Interviewer: The target is alkyl hydroperoxide reductase E: MAVQPGDPAPDFTLQDTHGTPVHLADVLADGPVLVVFYPFAFSGICTGELCELRDNIEEFETAGVRLLAVSTDPVFTLKAWQQQEGFGFDLLSDFWPHGDVARAYGVLDEQNGHALRGTFLIDADGVVRWAVVNPRGQRRDLEAYRAALAEI

The starting binder is a nanobody, numbered sequentially rather than by an antibody scheme: EVQLVESGGGLVQPGGSLRLSCAASGFDTYYRWMSWVRQAPGKGLEWVAVITSSNSLIDYVDSVKGRFTISRDNAKKSLYLQMNSLRAEDTAVYYCARTGRARKGWDESSIRVRGQGTLVTVSS

The two are predicted to dock like this:
């Protein structure tokens, strides 16, 4: 069962594309966080989604919300993708232990080993305020993120 | 270990310019909001400028608008403050700071990390 609004957000520390650990509670100390799980770097749907986030980053910054995009891809894969597409937000690797964070959020596809399209808005107190899980084939759009931002 | 180290302060005449630098280490600086704050002698901290992770949202306290420019170089983990047309009232210790993600209004409790500061004195 995926994490629901009102639940405490499972804490984590994951590496970014520079190999730097990013700890959720430390990021939350600065303000709210939108955690965006996605199946695979380089796929068409994921590229479209994250490019849309990139192209509209100001809406999130105006709301004081930091984006953390999480997949089970290894760090070097995420680094290559981030450099290719110019993503101005964190890509975090849930590669090892494999899918641990996605599992804690209830968005790991256990049979195929990738994350579903789970989206979680977490307030500065670590409480989930908004949560939606889309299946792998169903792209999220900007209106979904705007609905999340309305909850803060 | 998280560190911010300011440099570039000094004595300058009214109307002069200085460029402050801040070197950051020990944390993920790429996507953090960074600020300059200052403390005049005998006064509290005043928020001077903020720059967001995207560099698309930049804001200043009214008293420095048009004179000061904040910028950053994420590859060098550096934050800068170009100060032009300096006035006596700009005399303060200047700190770079990692702050909470608020663009306006400032509160000492919102400062998460700051350096030791660099003194700017504007005097004839």
């Amino acid at each position: 069962m995926a994490v629901q609004p009102g639940d405490p957000a499972p804490d984590f520390t994951l590496q970014d594309t520079h190999g730097t650990p990013v700890h959720l509670a430390d990021v939350l100390a600065d303000g709210p966080v939108l955690v965006v799980f996605y199946p695979f770097a380089f796929s068409g749907i994921c590229t479209g989604e994250l490019c849309e986030l990139r192209d509209n980053i100001e809406e999130f910054e105006t709301a004081g919300v930091r984006l953390l995009a999480v997949s089970t891809d290894p760090v070097f894969t995420l680094k290559a993708w981030q450099q290719q597409e110019g993503f101005g937000f964190d890509l975090l690797s849930d590669f090892w232990p494999h899918g641990d964070v996605a599992r804690a959020y209830g968005v790991l596809d256990e049979q195929n080993g990738h994350a579903l399209r789970g989206t979680f808005l977490i307030d500065a107190d670590g409480v989930v305020r908004w949560a939606v899980v889309n299946p792998r084939g169903q792209r999220r759009d900007l209106e979904a993120y705007r609905a999340a931002l309305a909850e803060i | 270990e998280v560190q911010l180290v300011e440099s570039g302060g000094g004595l300058v005449q009214p109307g002069g310019s200085l460029r402050l630098s801040c070197a950051a280490s020990g944390f993920d600086t790429y996507y953090r909001w960074m600020s300059w704050v200052r403390q005049a002698p005998g006064k509290g901290l005043e928020w001077v400028a903020v720059i967001t992770s995207s560099n698309s949202l930049i804001d200043y306290v009214d008293s420095v608008k048009g004179r000061f420019t904040i910028s950053r170089d994420n590859a060098k983990k550096s934050l800068y403050l170009q100060m032009n047309s300096l006035r006596a009232e700009d005399t303060a210790v200047y700190y770079c700071a990692r702050t909470g993600r608020a663009r306006k209004g400032w509160d000492e409790s919102s400062i998460r990390v700051r350096g030791q500061g660099t003194l700017v004195t504007v005097s004839s």

Where does it sit?

Designer: The structures and binding effects here are all computed estimates, not measurements. The binder covers a largely acidic patch, including the target's helical residues Asp26, Asp30 and Glu61, along with Arg66 on a strand and nearby loops.

Interviewer: The binder's Thr52, in CDR2, hydrogen-bonds to target Glu61. Suppose someone swaps in Thr52Asn. Is that an upgrade?

Designer: No, a large predicted downgrade. The mutant has no reliable docked position. Perhaps the longer asparagine cannot place its donor where threonine's hydroxyl sits.

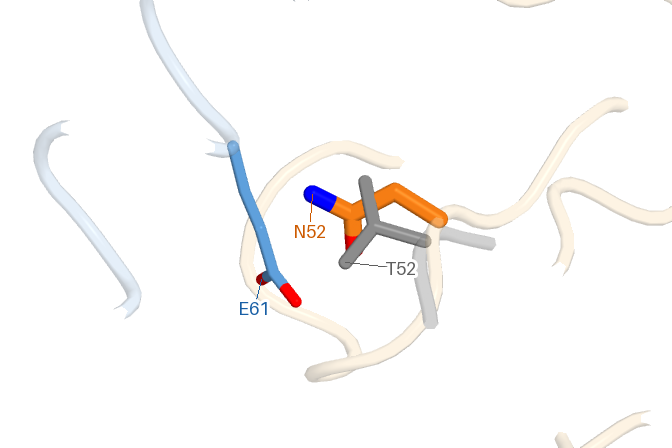
Thr52Asn beside target Glu61, with the old side chain gray, the new one orange and the target blue. Throughout, dashed lines are the polar contacts of just the one model drawn; the text follows the consensus of the predictions, so the two can differ.

Interviewer: In CDR1, Tyr31 hydrogen-bonds to target Gln82 and rests against Gly88, Phe89 and Asp90. Tell me if Tyr31Val compromises binding.

Designer: Yes, predicted binding is badly compromised, and the binder's placement becomes uncertain. Valine presumably lacks both the reach and the broad face this surface calls for.

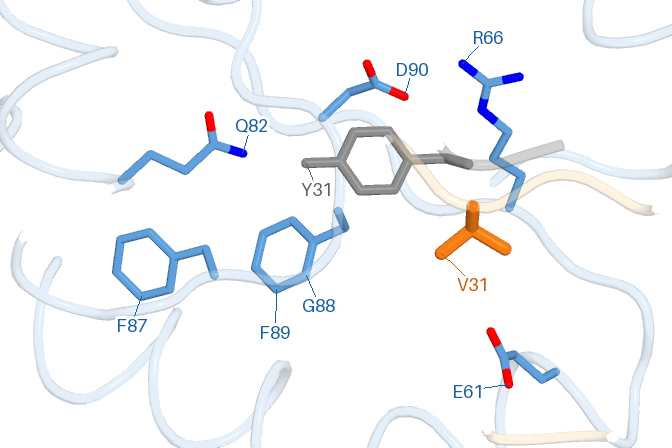
Tyr31Val overlaid on the earlier design's pose, with target Gln82, Gly88, Phe89 and Asp90.

Interviewer: Thr99, in CDR3, only grazes target Asp30. Weaker or stronger with Thr99Val?

Designer: Stronger, by prediction, making this the best design so far. Valine also just grazes Asp30, while salt bridges from binder Arg98 to target Asp26 and binder Arg112 to Asp30 disappear. The contacts don't explain the gain.

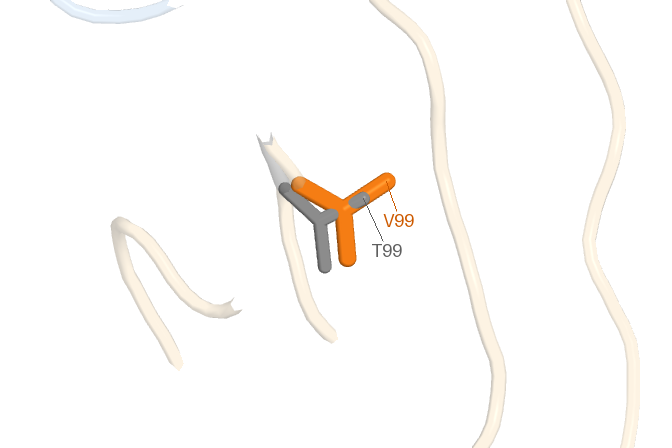
Thr99Val, with no target residue near enough to draw.

Interviewer: Its neighbor Arg98 lies against target Asp30 in a salt bridge. Does Arg98Phe bind more tightly or loosely than the best design so far?

Designer: Far more loosely in the model, so arginine stays. Phenylalanine finds no lasting target contact. Binder Arg112 regains its bridge to Asp30, but that apparently cannot replace a positive charge at 98.

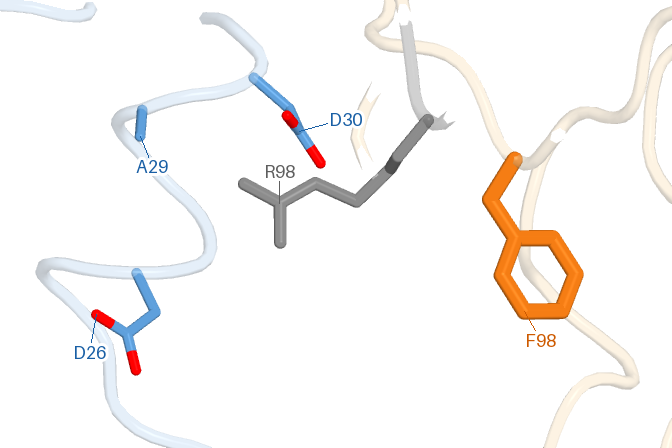
Arg98Phe with target Asp26, Ala29 and Asp30.

Interviewer: Ser53, in CDR2, hydrogen-bonds to target Glu61. Would Ser53Gly be worth keeping?

Designer: Yes, predicted binding improves, and it joins Thr99Val. Glycine bonds to Glu61 through its backbone. Binder Tyr30 gains a backbone hydrogen bond to target Arg66, though binder Arg32 loses its bridge to target Asp26. Removing the side chain may let the loop settle closer.

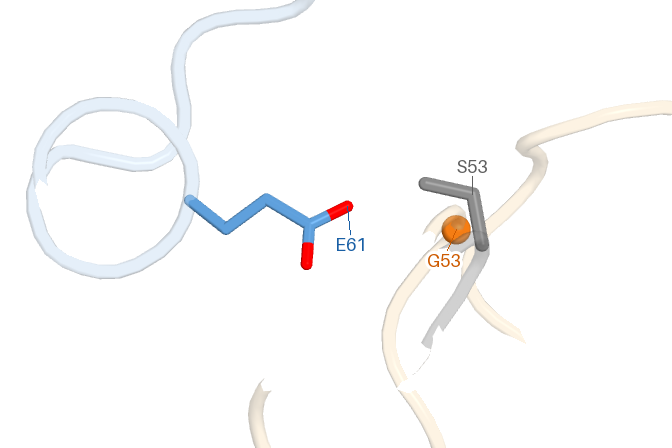
Ser53Gly with target Glu61.

Interviewer: In the same loop, Leu57 leans on target Glu58, Glu61 and Thr62. What does Leu57Ser do to binding?

Designer: Nothing notable; predicted binding holds steady, and leucine stays. Serine only brushes Glu61, and the backbone bonds from binder Tyr30 and Gly53 vanish. That suggests neither those bonds nor leucine's packing is decisive.

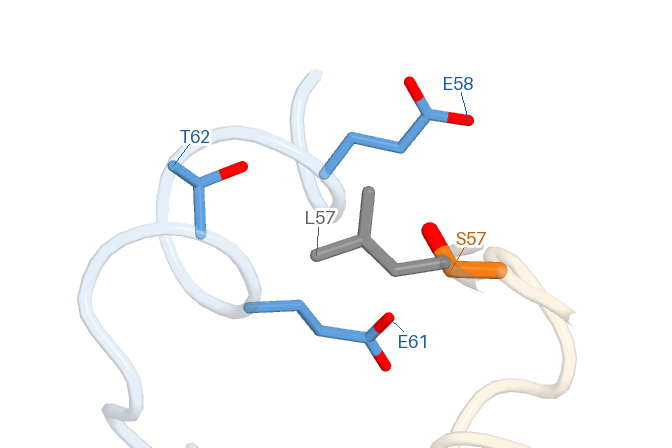
Leu57Ser with target Glu58, Glu61 and Thr62.

Interviewer: CDR2's Ser54 touches target Ile57 and bonds to Glu61 through both side chain and backbone. CDR3's Gly100 skims target Asp30. Would Ser54Ala/Gly100Ala be an upgrade?

Designer: Yes, a predicted upgrade, and both carry forward. Ala54 keeps the Ile57 contact and backbone bond, while Ala100 still hardly meets Asp30. A methyl may suit Ile57, or alanine may stiffen CDR3, but neither mutation can be credited separately.

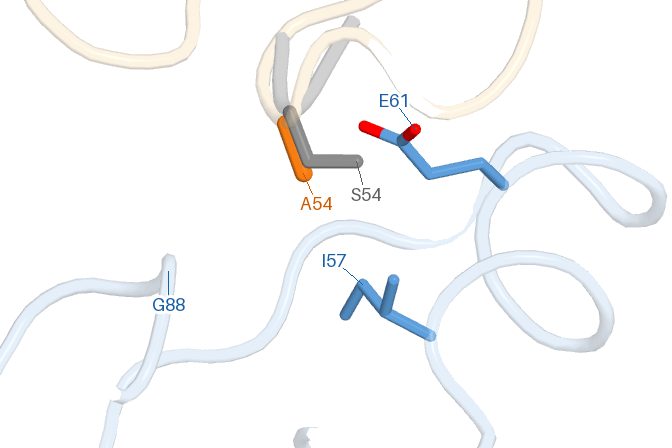
Ser54Ala with target Ile57, Glu61 and Gly88.

Interviewer: CDR1's Arg32 bridges to target Asp30 and bonds to Asp26's backbone, but sits near the target's positive Arg66. Does Arg32Trp compromise binding?

Designer: Yes, modelled binding is compromised. Tryptophan lies against target Asp26, Val27, Asp30 and Arg66, but cannot form a salt bridge. Binder Asp28 and Arg98 also lose their bridges, to Arg66 and Asp30 respectively. Packing seems a poor trade for that charge network.

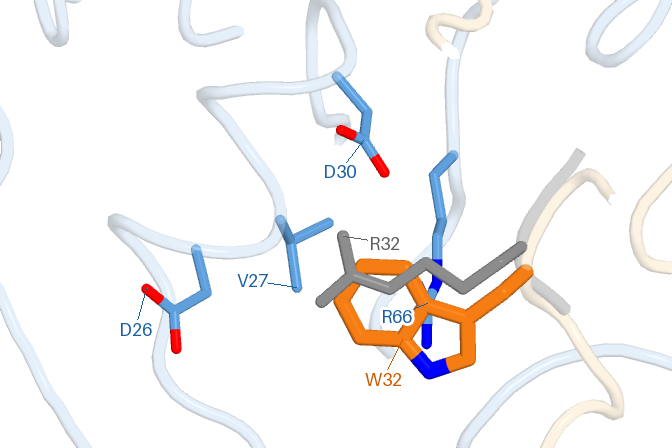
Arg32Trp with target Asp26, Val27, Asp30 and Arg66.

Interviewer: Binder Gly53 holds target Glu61 through a backbone hydrogen bond. Weaker or stronger with Gly53Ile?

Designer: Much weaker, the model predicts, with no dependable bound arrangement. Since glycine also beats serine, there is probably little room here for a branched side chain.

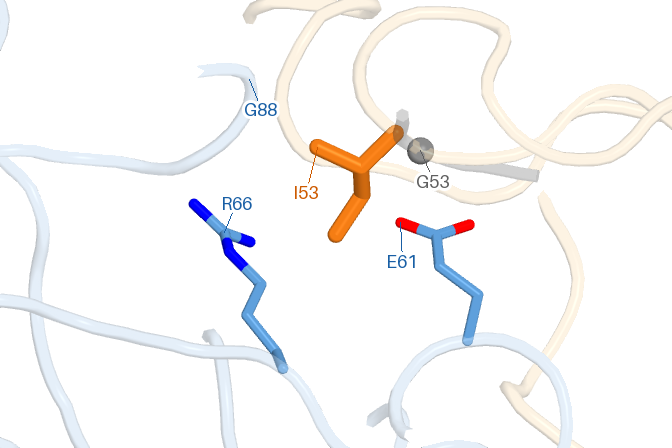
Gly53Ile with target Glu61, Arg66 and Gly88.

Interviewer: CDR3's Arg101 hydrogen-bonds to the target backbone at Val27, Gly31, Pro32 and Gly64. It also pairs backbones with Asp30 and lies against Arg66. Does Arg101Val bind more tightly or loosely?

Designer: Far more loosely, by prediction. Valine keeps the backbone pairing and touches Asp30 and Gly64, but the side-chain hydrogen bonds are gone. Arginine likely anchors the loop by reaching the target's carbonyl oxygens with its donor-rich tip.

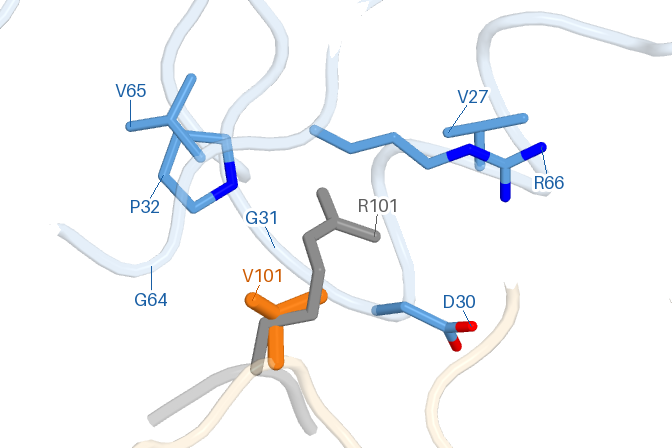
Arg101Val with target Val27, Asp30, Gly31, Pro32, Gly64 and Arg66.

Interviewer: Back at binder Arg32, with its bonds to target Asp26 and Asp30, would Arg32Tyr be worth keeping?

Designer: No, computed binding declines sharply. Tyrosine only rests on target Arg66, which loses its bridge to binder Asp28. A neutral hydroxyl apparently cannot stand in for arginine beside these acids.

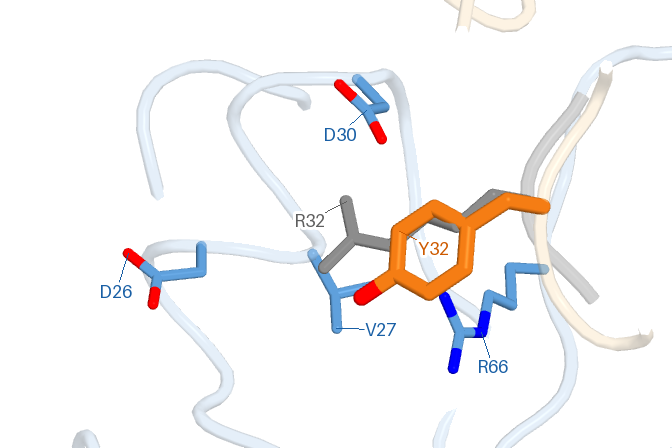
Arg32Tyr with target Asp26, Val27, Asp30 and Arg66.

Interviewer: Binder Tyr31 meets target Gln82 and Gly88 through Asp90, while binder Arg101 grips the target backbone. What does Tyr31Thr/Arg101His do?

Designer: It greatly weakens predicted binding. Threonine bonds to target Arg66 and touches Asp90, giving up Gln82, Gly88 and Phe89. Histidine keeps some packing and the backbone pairing with target Asp30, but loses arginine's other hydrogen bonds. Both may be too short, though this mutant cannot apportion the blame.

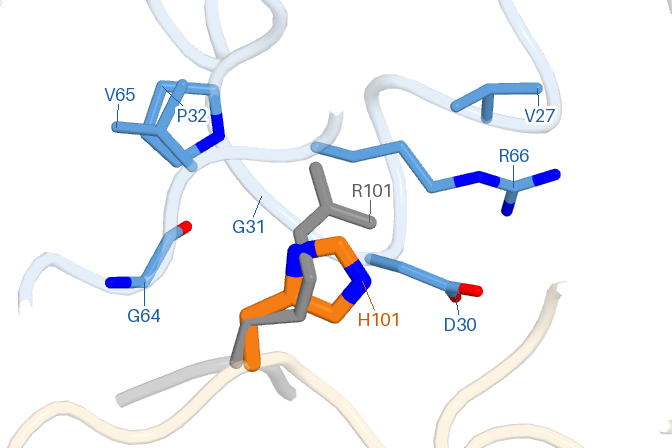
Arg101His with target Val27, Asp30, Gly31, Pro32, Gly64 and Arg66.

Interviewer: CDR1's Trp33 presses against target Glu61 and Gly64. Suppose someone swaps in Trp33Tyr. An upgrade?

Designer: No, a steep downgrade in the model. Tyrosine bonds to Glu61's backbone but loses the packing. Tryptophan's larger ring probably covers this surface in a way that a hydrogen bond cannot replace.

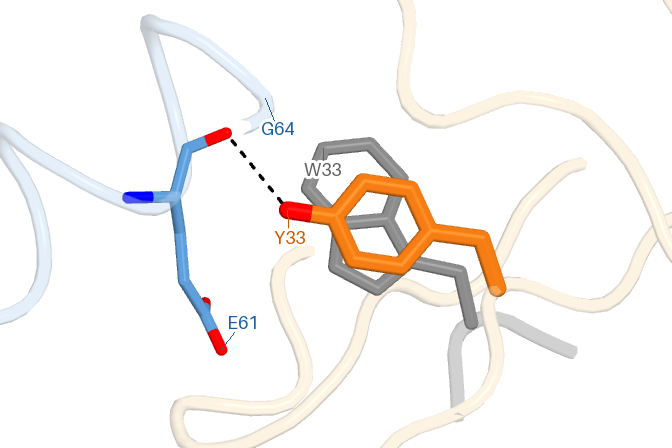
Trp33Tyr with target Glu61 and Gly64.

Interviewer: Take binder Tyr31 again, bonded to target Gln82 and lying along Gly88 through Asp90. Tell me if Tyr31Trp compromises binding.

Designer: Yes, predicted binding suffers, though the drop is smaller than with valine. Tryptophan retains the packing, touches target Arg66 and bonds to Asp90. However, the Gln82 bond goes, as does binder Asp28's bridge to Arg66. An aromatic ring seems useful, with tyrosine the better fit.

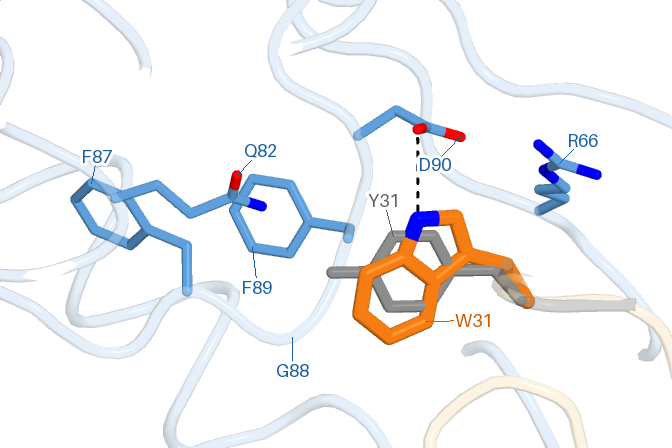
Tyr31Trp with target Arg66, Gln82, Gly88, Phe89 and Asp90.

Interviewer: And Arg32Phe, replacing the binder arginine that holds target Asp30 and Asp26's backbone: weaker or stronger?

Designer: Much weaker, as computed. Phenylalanine merely touches Asp30. Binder Asp28 again loses its bridge, and binder Tyr30 and Ala54 come away from target His18 and Ile57. All three aromatics fall short here, suggesting that arginine's charge and hydrogen bonding matter.

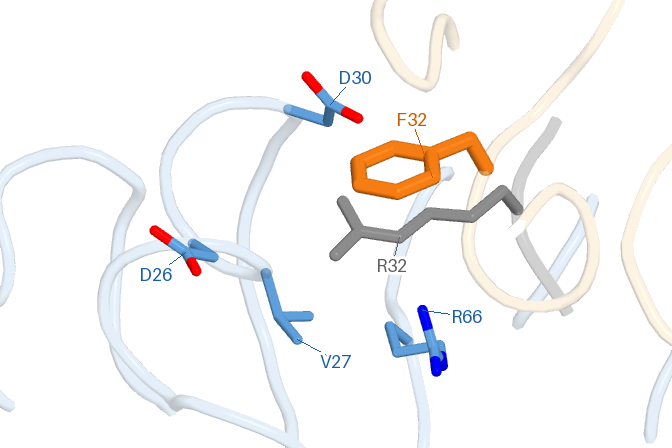
Arg32Phe with target Asp26, Val27, Asp30 and Arg66.

Interviewer: Which design comes out best overall?

Designer: The one carrying Ser53Gly/Ser54Ala/Thr99Val/Gly100Ala, predicted to bind far better than the start: EVQLVESGGGLVQPGGSLRLSCAASGFDTYYRWMSWVRQAPGKGLEWVAVITGANSLIDYVDSVKGRFTISRDNAKKSLYLQMNSLRAEDTAVYYCARVARARKGWDESSIRVRGQGTLVTVSS

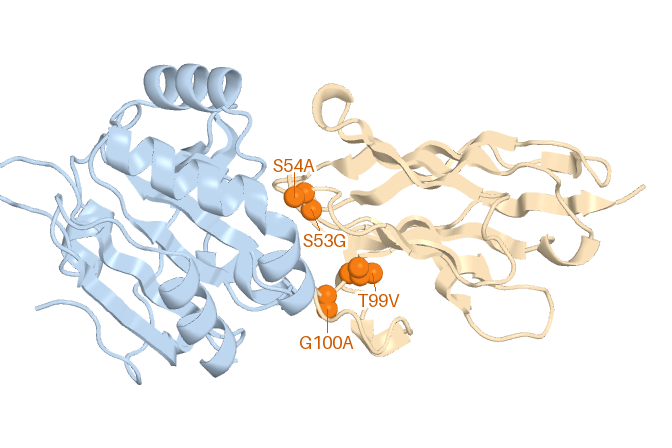
The final complex, with the target pale blue, the binder pale orange and side chains that differ from the start as orange spheres.

Interviewer: What does this target want from a binder?

Designer: The predictions favor arginines at binder positions 32 and 98 to pair with target Asp30, and another at 101 to reach the target backbone around Gly31 and Gly64. They favor tyrosine at binder position 31, combining a flat ring with a bond to target Gln82, and tryptophan at 33 for broad packing.

Around target Glu61, they prefer a compact CDR2, with threonine at 52 and glycine at 53, while position 57 tolerates serine. Valine at binder position 99 and the alanines at 54 and 100, taken as a pair, are favored without making new contacts themselves.

They argue against replacing those arginines with aromatic or shorter residues, shrinking the rings at 31 and 33, enlarging the one at 31, or crowding Glu61 with larger side chains at 52 and 53.